The surface this antibody Fv covers is a patchwork of helix, strand and loop on a MarR-family DNA-binding transcriptional regulator from Corynebacterium. The structures and binding effects described here are all predictions from modelled interfaces, not measurements.

The target: MLLKRVRGARITRQLDLTFNESLVLSTIRDNPGITSGDIAEHLQSDKSTISRQLATLHTRGYVDKRKRDGNHRINDLALTSAGARALEQADDTWIRLTEAQLEGWTQREKDDFLALLRKFNAPR

The starting binder: VH: QVQLVQSGSELKKPGASVKVSCKASGYTFTDSQMNWVRQAPGQGLEWMGWIITYTGEPTYAQGFTGRFVFSLDTSVSTAYLQISSLKAEDTAVYYCARYIWIGWSDYDDGDLSVVWGQGTTVTVSS VL: DIQMTQSPSTLSASVGDRVTITCRASQSIDNTLAWYQQKPGKAPKLLIYKASSLESGVPSRFSGSGSGTEFTLTISSLQPDDFATYYCQQLNTAPYTFGQGTKLEIK

Predicted complex (target, then binder):
Amino acid sequence: MLLKRVRGARITRQLDLTFNESLVLSTIRDNPGITSGDIAEHLQSDKSTISRQLATLHTRGYVDKRKRDGNHRINDLALTSAGARALEQADDTWIRLTEAQLEGWTQREKDDFLALLRKFNAPR
Amino acid sequence: QVQLVQSGSELKKPGASVKVSCKASGYTFTDSQMNWVRQAPGQGLEWMGWIITYTGEPTYAQGFTGRFVFSLDTSVSTAYLQISSLKAEDTAVYYCARYIWIGWSDYDDGDLSVVWGQGTTVTVSS
Amino acid sequence: DIQMTQSPSTLSASVGDRVTITCRASQSIDNTLAWYQQKPGKAPKLLIYKASSLESGVPSRFSGSGSGTEFTLTISSLQPDDFATYYCQQLNTAPYTFGQGTKLEIK
């Protein structure tokens, strides 16, 4: 949650993708053939919100349906090359911004911060 | 009202350059994909490629990856097609067209909306 | 690239005739096909999308059918306004190729 809030606030100002758009794209990348309903369950969001985000991402050229065999799985969501590049650029930018925020931190401080974040985000 | 207004006809000599404009109104310009379509005299329609108006990223069809450049000026909601080193075979009508899918989803493409510019005639002759 | 082949290239018909224009894709495009009408000196006009969905304001005498690789545009009773060139376009996979066109002429 805390890392999501920091990422959402700072990275959105410097990226083409919002934090939530990045989550949708990464979910599709990591789960080939996923449906909008499964994305909604995965991200704990309602289906109408995910549907609107997918429509926007499609209009921007970041997602499409997989058309590999012409006769198979017309409903398979996939990232386009542009979507994959946009997600990679978002991840790279996040890494750079995080490194700048952590400039001057000791390695121990970084390790402690990560450990506390993992503890906070851990499942019960 | 959604509208695409293109720049006027051009008469050019071989080797020159031309820049066709396509000014959009009546919708959010950055929430679209602008396509470019060529039609040589007496010929059919030929898809040249598109530009994502949100990012400015162009995609060119094969055969249009050299002398043809798509660009944007989002401050005036305008897409551009630039053709350099003009050849006689570049003589054609050039259309911009905005394509969007309204209500697109993983199980339904939704409704197609296509708006065409009026076309710009580029004539290249000695 | 997906090749779109229209037939016939030219079709002569009279007012009141029923005409059919076909479009064949080199691979399956499911239903992601659009039909356009173009008159001389004008931009194309969308008639049908998703193979069979009629665009708003298009007369009901226009209809489309097909899926996969074979598609048809039918005009049930030709009107004088229908003499034009017709194009199909696949919207399945970039490049979004057009058919070569079918010129519908008055007999």

HC and LC mark the binder's heavy and light chains, with numbering running sequentially along each. Every variant is built on the baseline, the best design so far, and compared with it.

## Variant 1: both CDR-H3 tryptophans

For HC Glu57→Gln, Trp101→Phe, Trp104→Phe and Ser105→Gly together, the predicted outcome is a loss of affinity.

In CDR-H2, neutral Gln57 gives up the salt bridge to target Arg85. Phe101 still rests against target His58, and Gly105 keeps the backbone hydrogen bond to target Lys65. Phe104 retains tryptophan's packing from target Leu54 to Leu77, but its ring cannot donate the hydrogen bond to His58. The pose shifts, bringing new bonds to target Ser51 and from LC Tyr96 to His58. The lost polar contacts may outweigh these, though no single substitution can be blamed.

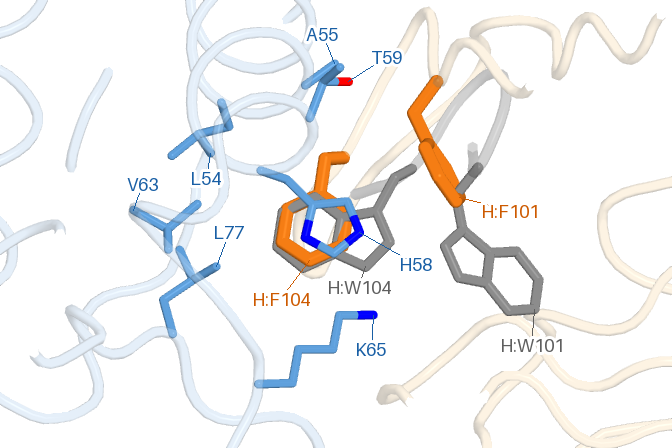
HC Trp104→Phe and Trp101→Phe near target Leu54, His58 and Lys65, with old side chains gray, new ones orange and target residues blue. Each close-up shows one of several predicted models, with close polar atoms joined by dashes; the discussion ignores those that don't recur across predictions.

## Variant 2: across CDR-H2 and CDR-H3

Carrying HC Tyr54→Arg, Glu57→Val, Ile102→Thr and Ser105→Asp, the binder is predicted to be severely impaired.

In the baseline, Tyr54 lies against target Asp16 and Arg60, Glu57 pairs with Arg85, Ser105 bonds to Lys65, and Ile102 has no lasting contact. The variant finds no reliable pose, so the cause is uncertain, although valine cannot replace a salt bridge.

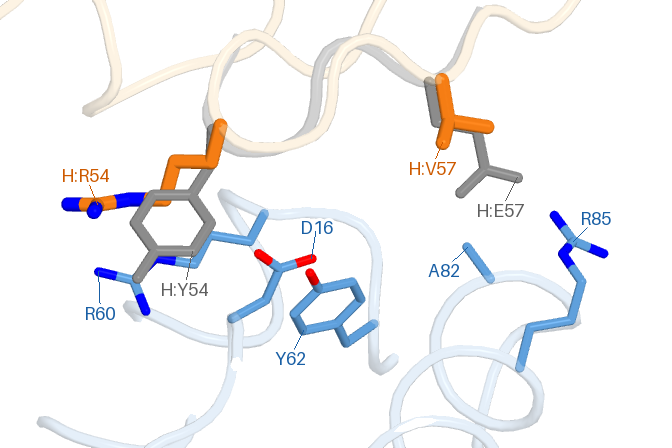
HC Tyr54→Arg and Glu57→Val, laid onto the earlier pose, near target Asp16, Arg60 and Arg85.

## Variant 3: an aspartate in CDR-L1

In the LC Asp30→Tyr variant, the modelled interaction is greatly weakened.

Asp30 has no stable target contact, yet with tyrosine the binder's placement becomes uncertain. Contacts don't explain this, but a negative charge may suit the nearby lysine- and arginine-rich target loop.

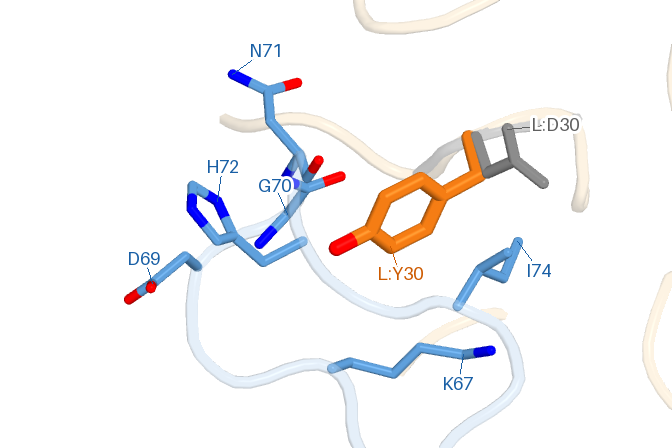
LC Asp30→Tyr, laid onto the earlier pose, beside target Lys67, His72 and Ile74.

## Variant 4: the ring at HC 54

If you make HC Tyr54→Trp, predicted binding drops sharply.

Tyrosine sits against target Asp16 and Arg60, whereas tryptophan yields no convincing pose. A broad, rigid double ring may fit poorly between these charged residues.

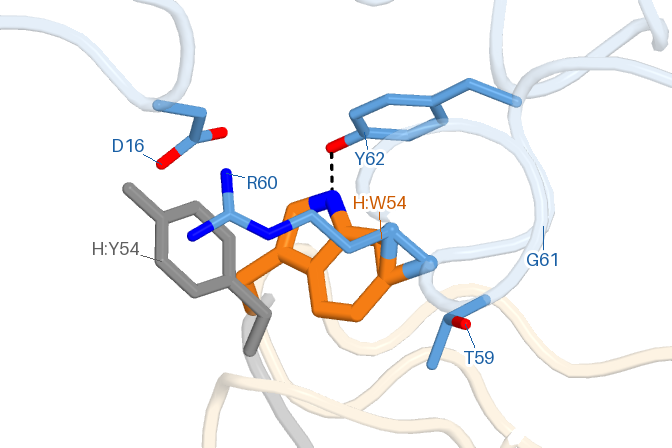
HC Tyr54→Trp near target Asp16, Arg60 and Tyr62.

## Variant 5: charge reversal in CDR-H3

Modelling HC Asp108→Arg suggests poorer binding.

Asp108 only grazes target Lys65, and the arginine variant cannot be placed with confidence. Repulsion between arginine and that lysine is a plausible cause.

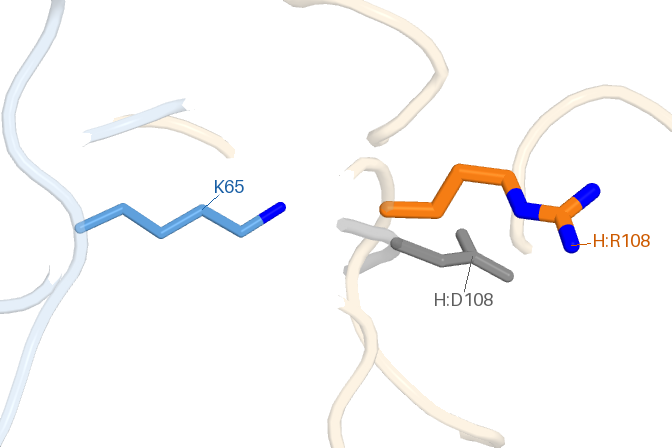
HC Asp108→Arg beside target Lys65.

## Variant 6: facing the target's histidine

In the HC Trp101→Asn variant, predicted recognition of the target is much poorer.

Trp101 presses against His58 on a target helix. With asparagine no dependable pose emerges, suggesting that a small amide cannot stand in for the aromatic face.

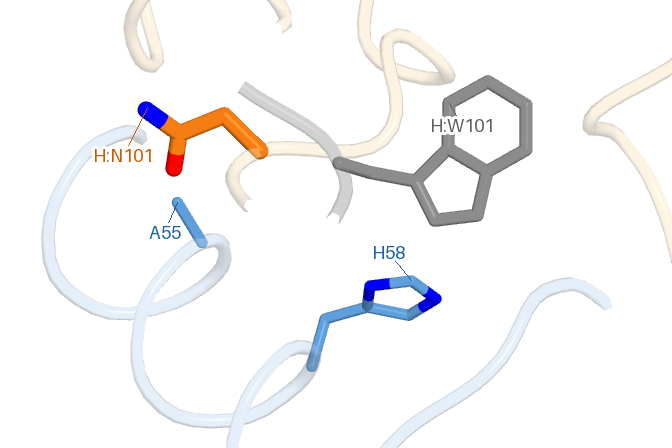
HC Trp101→Asn near target Ala55 and His58.

## Variant 7: substitutions in both chains

For HC Ser105→Gln and Asp109→Tyr with LC Ser28→Leu and Asn92→Tyr, the prediction is reduced affinity.

Gln105 loses the backbone bond to target Lys65. Tyr109 trades a salt bridge with that lysine for a backbone bond, and leans on target Lys67 and Asn75. LC Tyr92 keeps its contact with Lys67, while Leu28 stays clear of the target. HC Trp104 gains contact with target Ser51 but lets go of Val63, Asp64 and its hydrogen bond to His58. The bulkier neighbours may be dislodging it.

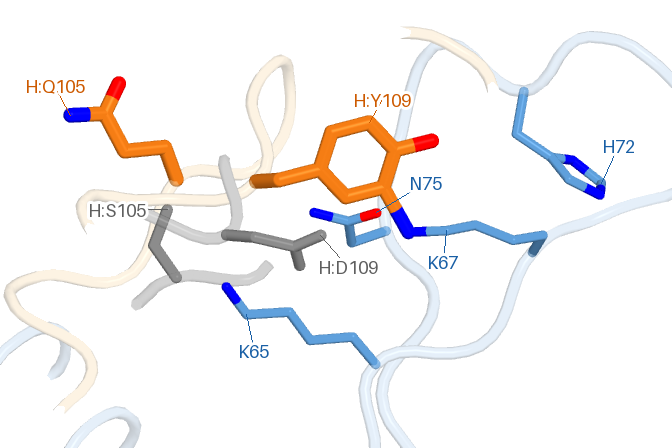
HC Asp109→Tyr and Ser105→Gln near target Lys65, Lys67 and Asn75.

## Variant 8: the tyrosine at HC 107

With HC Tyr107→Ala, the binder is predicted to bind better.

The tyrosine merely brushes target Ser36 and Lys65, and alanine brushes only Lys65. No new contact accounts for the gain, though shedding a ring that does little may let CDR-H3 settle more easily. Ala107 joins the baseline.

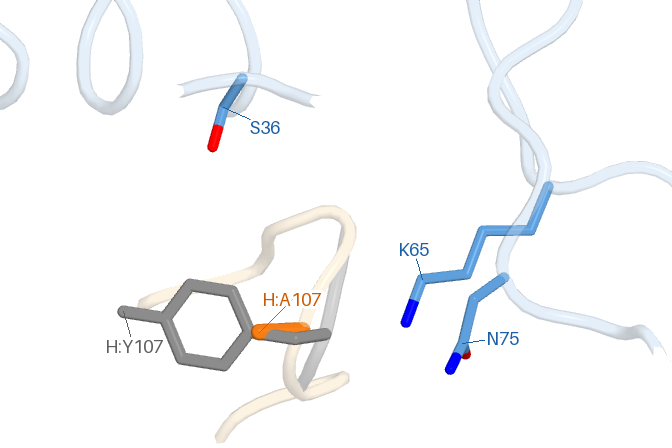
HC Tyr107→Ala near target Ser36, Lys65 and Asn75.

## Variant 9: serine to threonine

In the HC Ser105→Thr variant, the computed interaction is about the same.

Both residues bond to target Lys65 through the backbone, which probably explains why an extra methyl group matters so little. The baseline keeps serine.

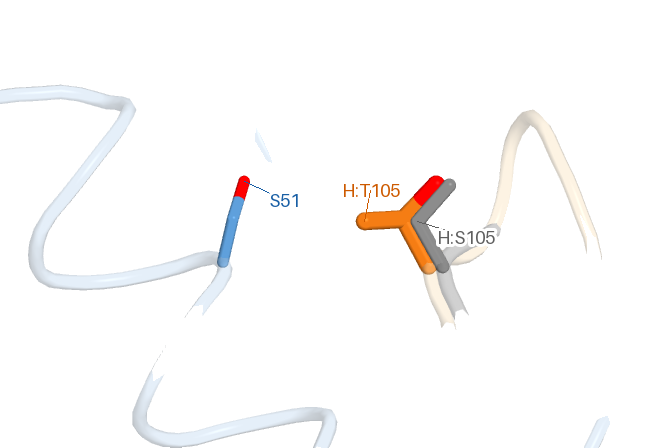
HC Ser105→Thr near target Ser51.

## Variant 10: a charge at HC 54

Make HC Tyr54→Arg by itself, and predicted binding goes up.

Arginine keeps tyrosine's packing against target Asp16 and Arg60 and adds a salt bridge to Asp16, apparently worth the like charge close to Arg60. The pose shifts: HC Gln33 and Ile100 engage target Thr59, and HC Glu57 bonds to target Ser81, while HC Ile52 leaves Arg60 and HC Asp106 stops packing against target Ser36.

Arg54 is carried forward. It was also in variant 2, where the accompanying substitutions, or the earlier baseline, may have masked its value.

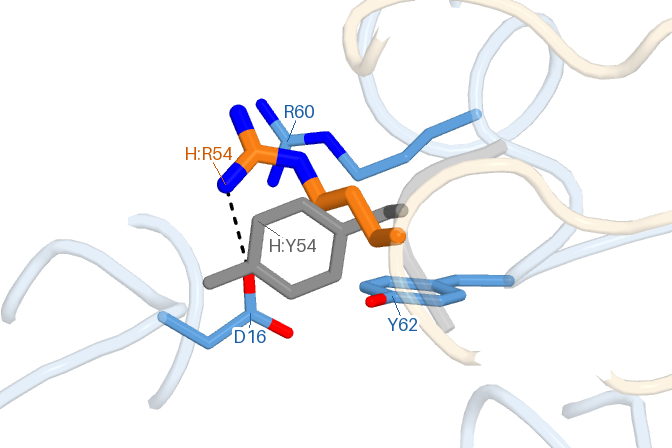
HC Tyr54→Arg near target Asp16, Arg60 and Tyr62, with the old binder laid onto the new pose.

## Variant 11: alanine and lysine in CDR-H2

Modelling HC Ile52→Ala, Arg54→Lys, Asp108→Pro and Asp109→Gly points to far poorer binding.

Ile52 packs against target Gly61 and Ala82, but alanine hardly reaches the surface. Lys54 touches target Asp16 without forming the salt bridge. Gly109 forfeits the salt bridge to target Lys65, and position 108 makes no firm contact either way. HC Asp31 picks up a salt bridge to target Arg60, but the combined losses seem to dominate.

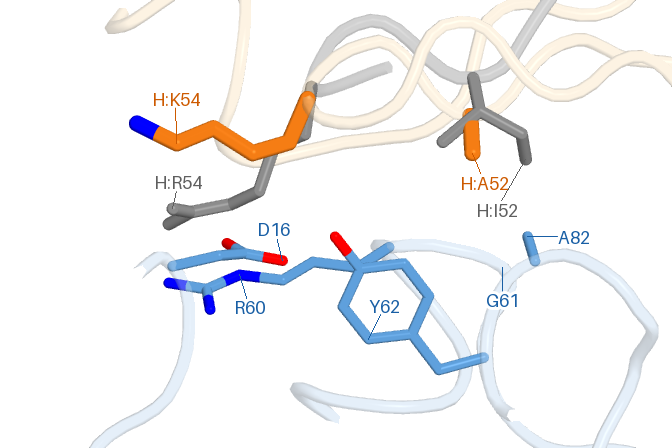
HC Arg54→Lys and Ile52→Ala near target Asp16, Gly61 and Ala82.

## Variant 12: along the interface's edge

With HC Ser32→Thr, Thr55→Gly, Gly103→Leu and Asp108→Ile, computed recognition is far weaker.

In the baseline, Ser32 skims target Thr59 and Arg60, Thr55 skims Tyr62, and Gly103 skims Ser51 and Ala55, while Asp108 has no persistent contact. The variant has no trustworthy pose. Leucine may crowd the target helix where glycine fitted, but that substitution is never tested alone.

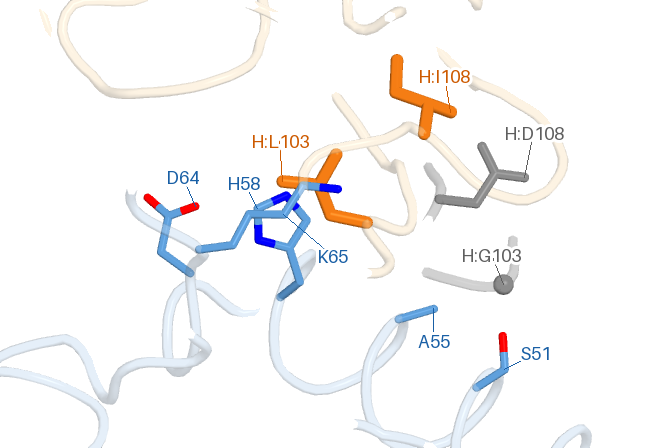
HC Gly103→Leu and Asp108→Ile, laid onto the earlier pose, near target Ser51, Ala55 and Lys65.

## Variant 13: valine, glycine, proline and leucine

For HC Ile52→Val, Asp108→Gly and Asp109→Pro with LC Ser28→Leu, the predicted outcome is a gain of affinity.

Val52 holds on to target Gly61 and Ala82 and adds Tyr62. Gly108 and Pro109 touch the target only lightly, and the salt bridge from position 109 to target Lys65 disappears, as does HC Ser105's bond to it. In exchange, the backbone of HC Trp104 bonds to target Ser36, and HC Asp106 bonds to the backbone of target Gly37. LC Leu28, in place of a serine that grazed target Lys67, makes a backbone bond to Arg68.

Glycine and proline may reshape CDR-H3 favorably, but the credit cannot be divided. All four substitutions enter the baseline.

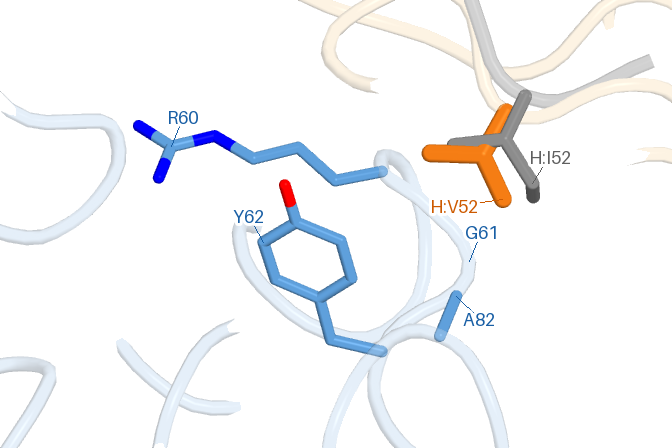
HC Ile52→Val near target Gly61, Tyr62 and Ala82.

## Variant 14: a glutamine in CDR-H1

Carrying HC Gln33→Gly, the binder is essentially unchanged in predicted binding.

The hydrogen bond to target Thr59 runs backbone to backbone and survives, so the side chain appears dispensable. Gln33 stays in the baseline.

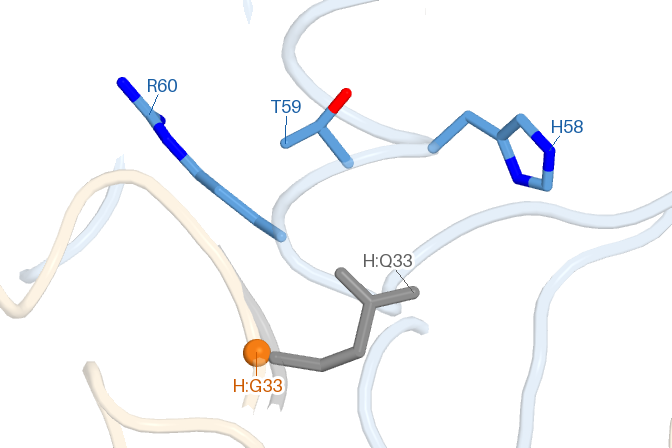
HC Gln33→Gly near target His58, Thr59 and Arg60.

## Variant 15: charge changes in both chains

With HC Glu57→Lys, Ile100→Thr and Trp101→His plus LC Thr32→Glu, the modelled interaction is much weaker.

Glu57 bonds to target Ser81 and Arg85, Ile100 and Trp101 cover target Thr59 and His58, and LC Thr32 just reaches target Lys65. No credible pose remains. Lysine facing Arg85 and reduced packing on the helix are both possible causes.

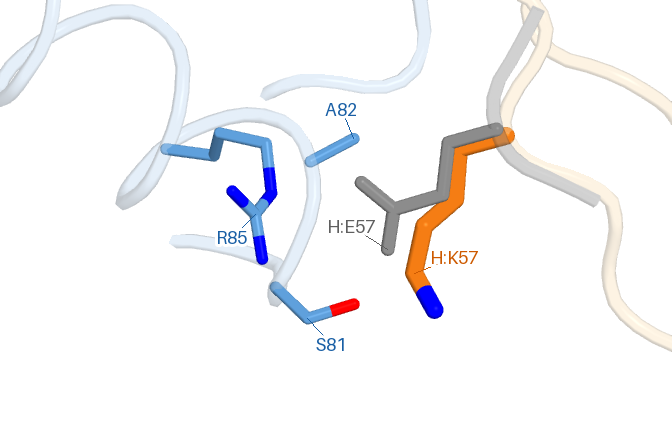
HC Glu57→Lys near target Ser81, Ala82 and Arg85.

## The best design

Variant 13 is the best overall, carrying HC Ile52→Val, Tyr54→Arg, Tyr107→Ala, Asp108→Gly and Asp109→Pro, plus LC Ser28→Leu. It is predicted to bind far better than the starting design, with moderate confidence in the interface.

Its sequence: VH: QVQLVQSGSELKKPGASVKVSCKASGYTFTDSQMNWVRQAPGQGLEWMGWIVTRTGEPTYAQGFTGRFVFSLDTSVSTAYLQISSLKAEDTAVYYCARYIWIGWSDAGPGDLSVVWGQGTTVTVSS VL: DIQMTQSPSTLSASVGDRVTITCRASQLIDNTLAWYQQKPGKAPKLLIYKASSLESGVPSRFSGSGSGTEFTLTISSLQPDDFATYYCQQLNTAPYTFGQGTKLEIK

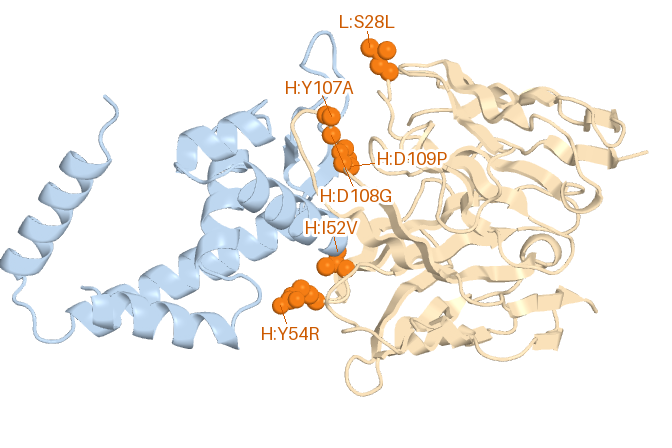
The whole final complex, with the target pale blue, the binder pale orange and side chains that differ from the start as orange spheres.

## What this target wants

The predictions favor a large aromatic at HC 101 against target His58, and retain HC Trp104 across target Leu54, His58, Lys65 and Leu77. Around them they favor complementary charges: HC Arg54 for target Asp16, HC Glu57 for target Arg85, and LC Asp30, which in the final model pairs with target Lys65 and Arg68. Every variant replacing Glu57 fares worse, though always alongside other changes.

A medium-sized branched side chain suits HC 52 against target Gly61 and Ala82, and the best design keeps HC 107 to 109 compact. Backbone contacts leave some freedom, with glycine tolerated at HC 33 and threonine at HC 105. The models argue against tryptophan at HC 54, asparagine at HC 101, arginine at HC 108 and tyrosine at LC 30.